# Substitutions in a minibinder against a DUF1797 protein

The target is a DUF1797 domain-containing protein from Planococcaceae.

Target sequence: MKINHISDLLSTICQYNNVRITQTFTFENKDLIIARCVPNTTVLELTFLETSVVERYNTIEEAAVVIDLQLNQSKVI

Starting binder sequence: MSKKERAEIKVEKLAKRYMKLFRKAIKARSARRALRILRAFVRALRALLIKEGLSDSDISKFLLKQYGIFKDEAAKNGVPLNN

Computed backbone of the complex, before any changes:
């Protein structure tokens, strides 16, 4: 999955920020990250499923870089 | 000098430092080490840009630019980091 596709998916969930839409990012059929847009904001909340860590990113672009890094790191474990 | 211009100078210094480490990992053919260094750089760059008080838009632009530069460098040297 390319970073521009990640950005498009995140843009979609932020466009509908009054609805509780989530986007799951997977690698080799393992769920790695769940993304949601914080309601009435453009803030992305990422839940890293391996660690249960939750982090917030102020922009789609910041979140997309972090997701792209996570997906690439999972490839080289 | 504007806030953005000061940040550009600091970003250049930070990027140069991390690029040295990143190139070492590439020479060693270690995508794992290169990605670890790139993750550390992205975290440091984001912290620097926030401290400089840049807008969210400018922070995003700097991040995407530098992330692209590092990924292109790895690809040029036969260690592509794309998924």
């Amino acid at each position: 999955m390319k970073i521009n596709h990640i950005s498009d998916l995140l843009s979609t969930i932020c466009q509908y920020n009054n609805v509780r839409i989530t986007q799951t990012f997977t690698f080799e059929n393992k769920d790695l990250i769940i993304a949601r847009c914080v309601p009435n904001t453009t803030v992305l909340e990422l839940t890293f499923l391996e660690t249960s860590v939750v982090e917030r990113y102020n922009t789609i672009e910041e979140a997309a870089v972090v997701i792209d890094l996570q997906l690439n790191q999972s490839k080289v474990i | 000098m504007s806030k953005k211009e000061r940040a550009e100078i600091k970003v250049e210094k930070l990027a140069k430092r991390y690029m040295k480490l990143f190139r070492k990992a590439i020479k060693a053919r270690s995508a794992r080490r290169a990605l670890r260094i790139l993750r550390a750089f992205v975290r440091a760059l984001r912290a620097l840009l926030i401290k400089e008080g840049l807008s969210d838009s400018d922070i995003s632009k700097f991040l995407l630019k530098q992330y692209g530069i590092f990924k292109d460098e790895a690809a040029k040297n036969g260690v592509p980091l794309n998924n």

All structures and changes in binding described here are computed predictions, not measurements.

## 1. R29K+L63M+N82S

In the starting binder, L63 on helix 3 rests against target E62, loop residue N82 hydrogen-bonds through its backbone to target K75, and loop residue R29 makes no stable contact. Tighter binding is computed for R29K+L63M+N82S, which becomes the incumbent.

M63 still meets E62, K29 stays free, and S82 only grazes target N72 and K75. Flexible methionine may fit better, but no substitution can be credited alone.

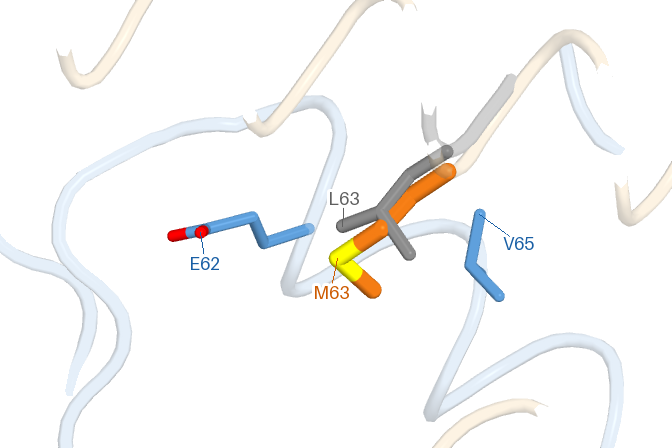
L63M near target E62 and V65, with the old side chain gray, the new one orange and target residues blue. Only one of the repeated predictions is pictured each time, with dashes for its possible hydrogen bonds; only those that persist from model to model count as bonds in the text.

## 2. L35Q+L64F+S82A

Binder L35 on helix 2 packs against target N72, Q73 and V76, L64 on helix 3 meets target E61 and V65, and S82 makes only marginal contact. Incorporating L35Q+L64F+S82A is predicted to reduce affinity sharply.

The variant cannot be placed reliably on the target. Added polarity at 35 or bulk at 64 could be responsible.

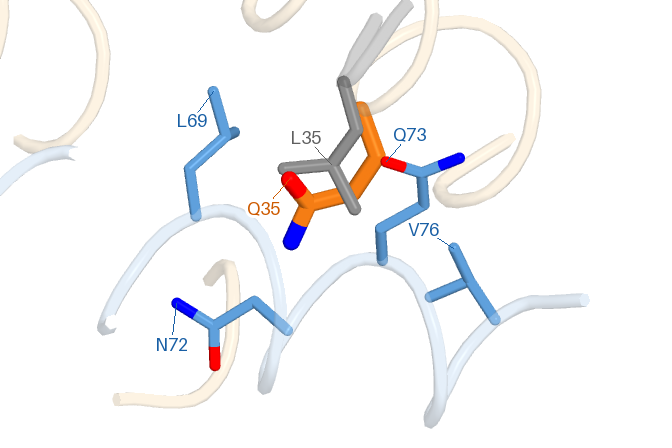
L35Q with target L69, N72, Q73 and V76.

## 3. K71Y

Binder K71 on helix 3 forms a salt bridge with target D68. The model suggests that K71Y leaves affinity lower than before.

Y71 finds no lasting contact, and binder L81 loses its backbone hydrogen bond to target N72. The large ring may fit poorly here and disturb the binder's C-terminal loop.

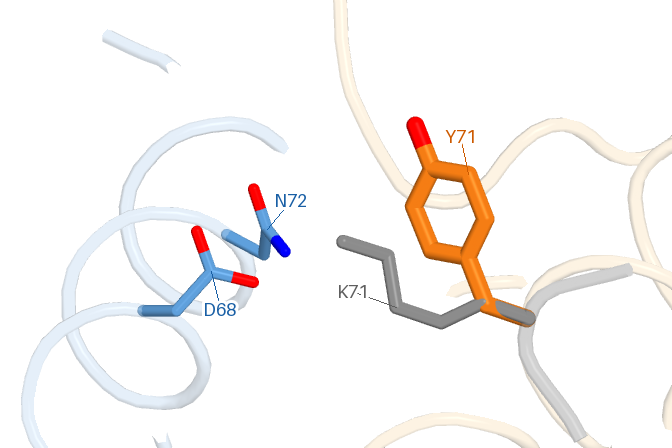
K71Y with target D68 and N72.

## 4. N83W

The binder's terminal N83 hydrogen-bonds to target D68, K75 and the backbone of M1. With N83W, the modelled hold on the target is looser.

W83 lies against M1 and K75, while binder R46 gains a hydrogen bond to the target R56 backbone. These additions apparently do not repay the lost polar contacts.

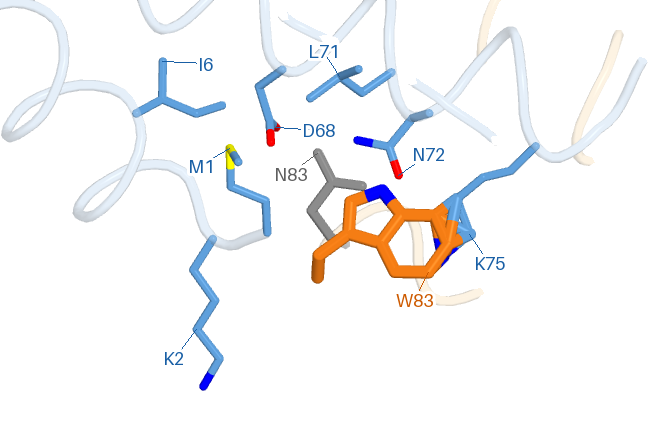
N83W with target residues including M1, D68, N72 and K75.

## 5. S60G

Binder S60 on helix 3 hydrogen-bonds to target T59 and touches target E61. Predicted binding strength for S60G is higher than for the incumbent, and the substitution is carried forward.

G60 only brushes target T59, E61 and E62, and binder D56 stops packing against T59. These losses do not explain the gain, although removing the side chain might let the helix settle more comfortably.

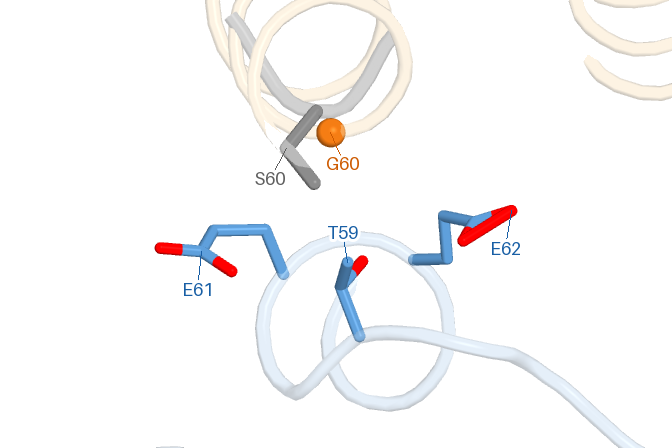
S60G with target T59, E61 and E62.

## 6. E8K

Binder E8 on helix 1 has no persistent target contact. Variant E8K yields approximate parity in predicted affinity and is not retained.

K8 is equally uninvolved, so the charge reversal is probably too far from the target to matter.

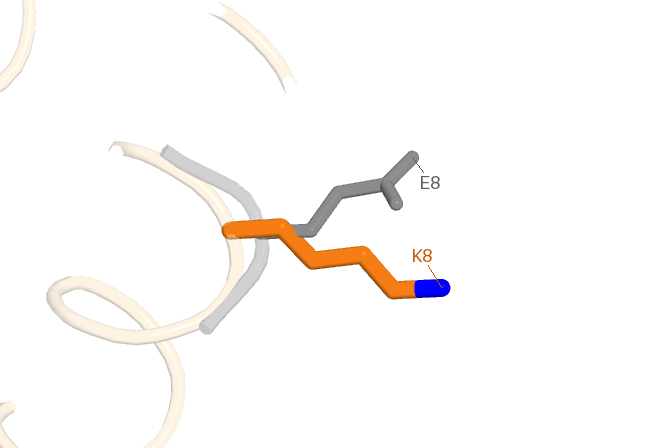
E8K, with no target residue near enough to draw.

## 7. L35N

This step changes only binder L35, which lies against target N72, Q73 and V76. Much weaker binding is computed for L35N.

N35 scarcely reaches target L69, N72 and V76, and binder L64 loses its packing against target E61. A small polar amide is probably a poor replacement for leucine's nonpolar surface.

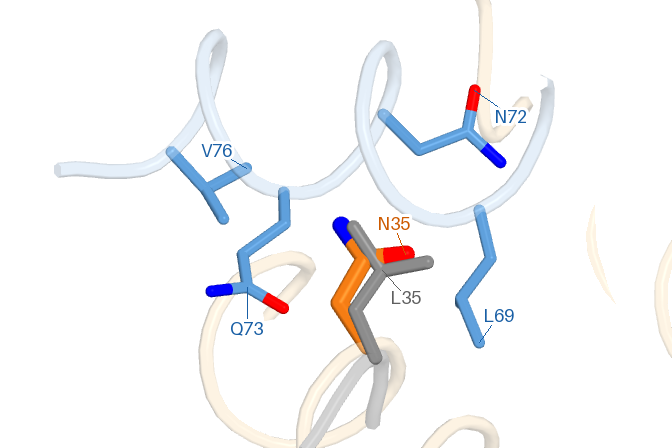
L35N with target L69, N72, Q73 and V76.

## 8. Y67D

Binder Y67 on helix 3 nestles among target I3, V65, D68 and L69, hydrogen-bonding to target D68, N72 and the L69 backbone. Incorporating Y67D is expected to reduce affinity severely.

No dependable bound arrangement emerges. Aspartate removes the aromatic ring and would bring a negative charge near D68, both plausible causes.

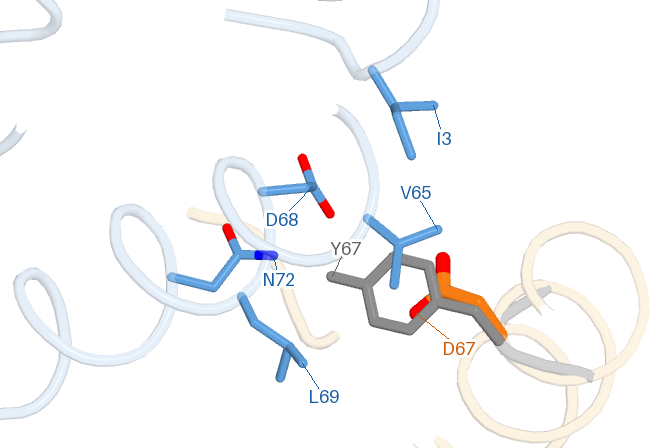
Y67D laid onto the earlier design's pose, with target I3, V65, D68, L69 and N72.

## 9. L38G

Binder L38 on helix 2 makes hydrophobic contact with target L69. The model suggests that L38G leaves affinity far lower than before.

G38 hardly contacts L69. Binder R39 also loses its packing against that residue, binder Y67 its hydrogen bond to it, and binder L35 its packing against target Q73. Glycine likely leaves a cavity and loosens the helix, unsettling neighboring contacts.

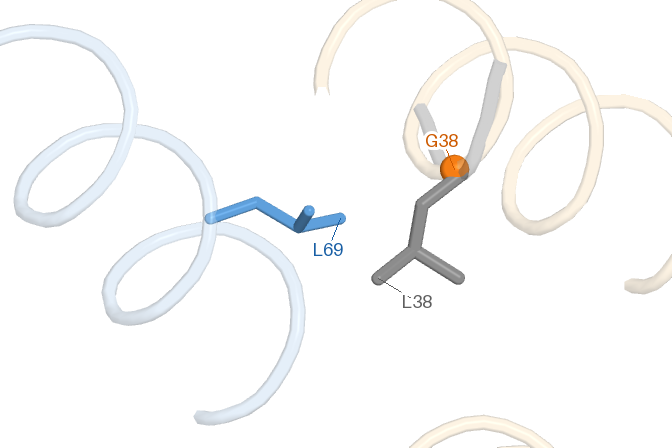
L38G with target L69.

## 10. L35R+R39Y+L81Y

On binder helix 2, L35 covers target N72, Q73 and V76, and R39 leans on target L69. The backbone of binder loop residue L81 hydrogen-bonds to N72. The predicted effect of L35R+R39Y+L81Y is a looser hold.

R35 now meets target L69 and Q73 and hydrogen-bonds to target Q70, Y39 keeps the L69 contact, and Y81 only skims N72. Binder R46 gains packing against target E62, but binder Y67 and N83 lose hydrogen bonds to target N72 and K75, respectively. The losses may outweigh the gains, though no single substitution can be blamed.

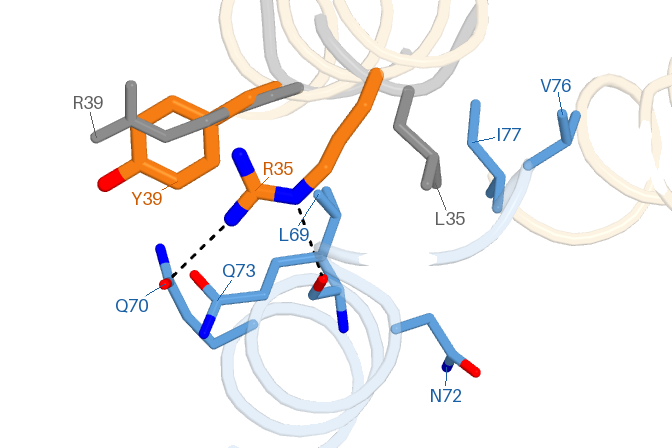
L35R+R39Y with target L69, Q70, N72, Q73, V76 and I77.

## 11. L81K

Binder L81, whose backbone hydrogen-bonds to target N72, is now substituted alone. Modelled binding strength for L81K is lower than for the incumbent.

K81 makes only glancing contact with target K75, and binder N83 loses its hydrogen bond to that lysine. The leucine side chain may help position the loop, and a positive charge near K75 may be unfavorable.

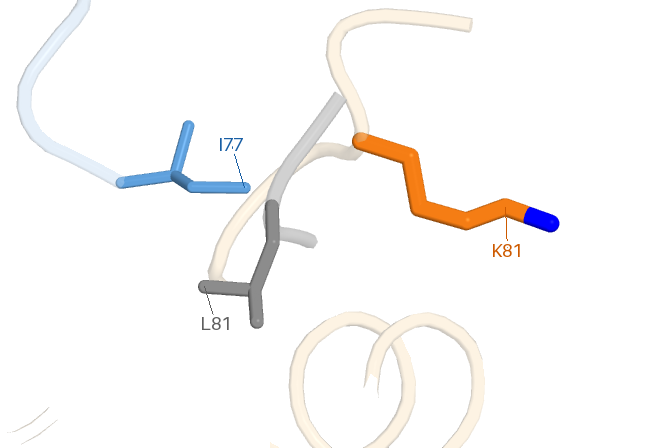
L81K with target I77.

## 12. R36I+R39Y+S82L

Binder R36 on helix 2 grazes target Q73, R39 rests on target L69, and S82 lightly touches target N72 and K75. Variant R36I+R39Y+S82L gives a predicted affinity loss.

I36 has no stable contact, Y39 stays on L69, and L82 packs against N72. The hydrogen bonds from binder L81 to N72 and binder N83 to K75 disappear, suggesting a displaced loop, although the individual effects are unresolved.

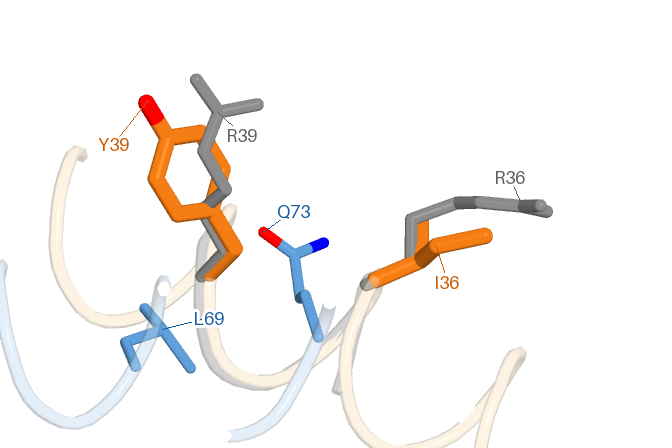
R36I+R39Y with target L69 and Q73.

## 13. M63N

In the incumbent, M63 on helix 3 spans target E62 and V65. Weaker binding is computed for M63N.

N63 barely reaches either residue, which suggests that the position needs a longer, nonpolar side chain.

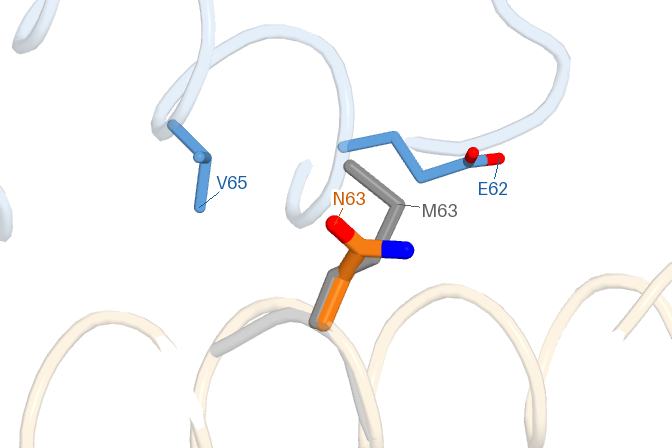
M63N with target E62 and V65.

## 14. R32K+A40S+V42L

On binder helix 2, R32 hydrogen-bonds to the target V76 backbone, A40 has no regular target partner, and V42 sits against target V65. Incorporating R32K+A40S+V42L is predicted to reduce affinity greatly.

K32 packs against V76 without the hydrogen bond, S40 remains free, and L42 only brushes target V65 and L69. Binder L38 and I59 lose packing against target L69 and E62, respectively, while binder R46 shifts its packing from target Y57 to E62. The larger residue at 42 may wedge the surfaces apart, but this step does not isolate it.

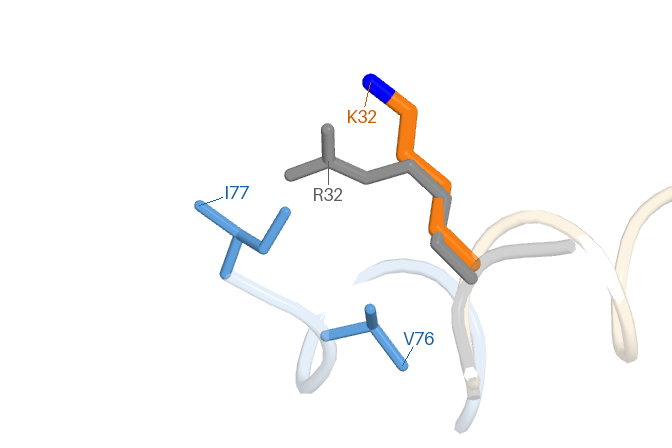
R32K with target V76 and I77.

## 15. R46N

Binder R46 on helix 2 lies against target Y57 and forms a salt bridge with target E62. With R46N, the computed hold on the target loosens.

N46 manages only a hydrogen bond to E62, while binder D56 regains packing against target T59. Arginine's reach and positive charge probably suit this acidic site better.

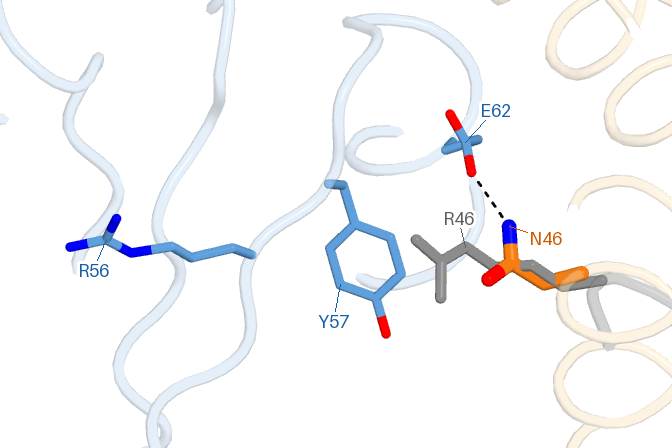
R46N with target R56, Y57 and E62.

## 16. K71L

Binder K71 still pairs with target D68 through a salt bridge. The model suggests that K71L leaves affinity higher than before, and the variant becomes the incumbent.

L71 only grazes D68, and binder R32 gains a hydrogen bond to the target I77 backbone. Both leucine and tyrosine remove the salt bridge, so its loss cannot explain their opposite outcomes. Leucine's smaller size and helical preference may matter, but the local contacts do not establish this.

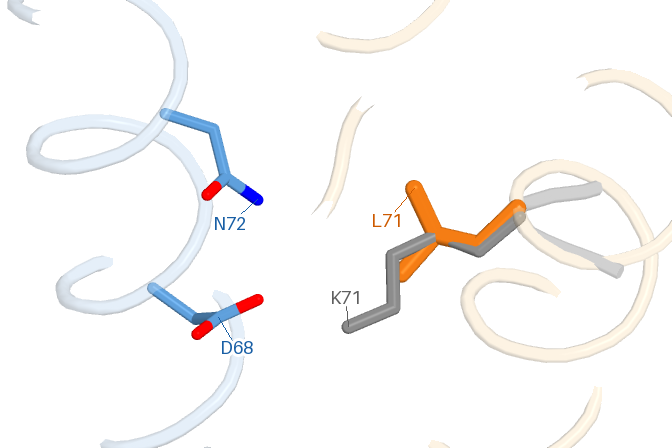
K71L with target D68 and N72.

## Final design and target preferences

The best design carries R29K+S60G+L63M+K71L+N82S. It is predicted to bind far more tightly than the starting binder, with a confidently modelled interface.

Final binder sequence: MSKKERAEIKVEKLAKRYMKLFRKAIKAKSARRALRILRAFVRALRALLIKEGLSDSDIGKFMLKQYGIFLDEAAKNGVPLSN

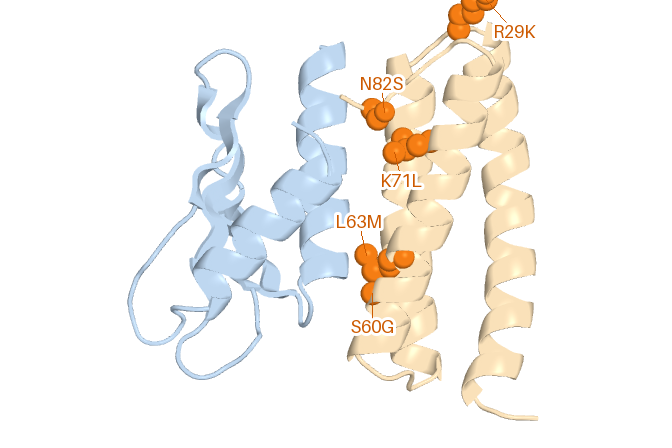
The final complex, with the target pale blue, the binder pale orange and side chains that differ from the start as orange spheres.

The predictions favor a binder whose helices 2 and 3 cover the target helix bearing V65, L69 and V76 with nonpolar side chains. The clearest requirements are leucines at binder positions 35 and 38 and tyrosine at 67, which combines packing with hydrogen bonds. A long nonpolar residue such as methionine suits 63, and valine is the safer choice at 42.

Around this core, the modelled interface pairs binder R46 with target E62 and binder R43, never varied, with target E55. Glycine at binder position 60 and leucine at 71 are favored even though each gives up a polar contact.

The predictions disfavor shortening binder residues 35, 38, 46 or 63, placing aspartate at 67, and introducing tyrosine at 71, lysine at 81 or tryptophan at 83.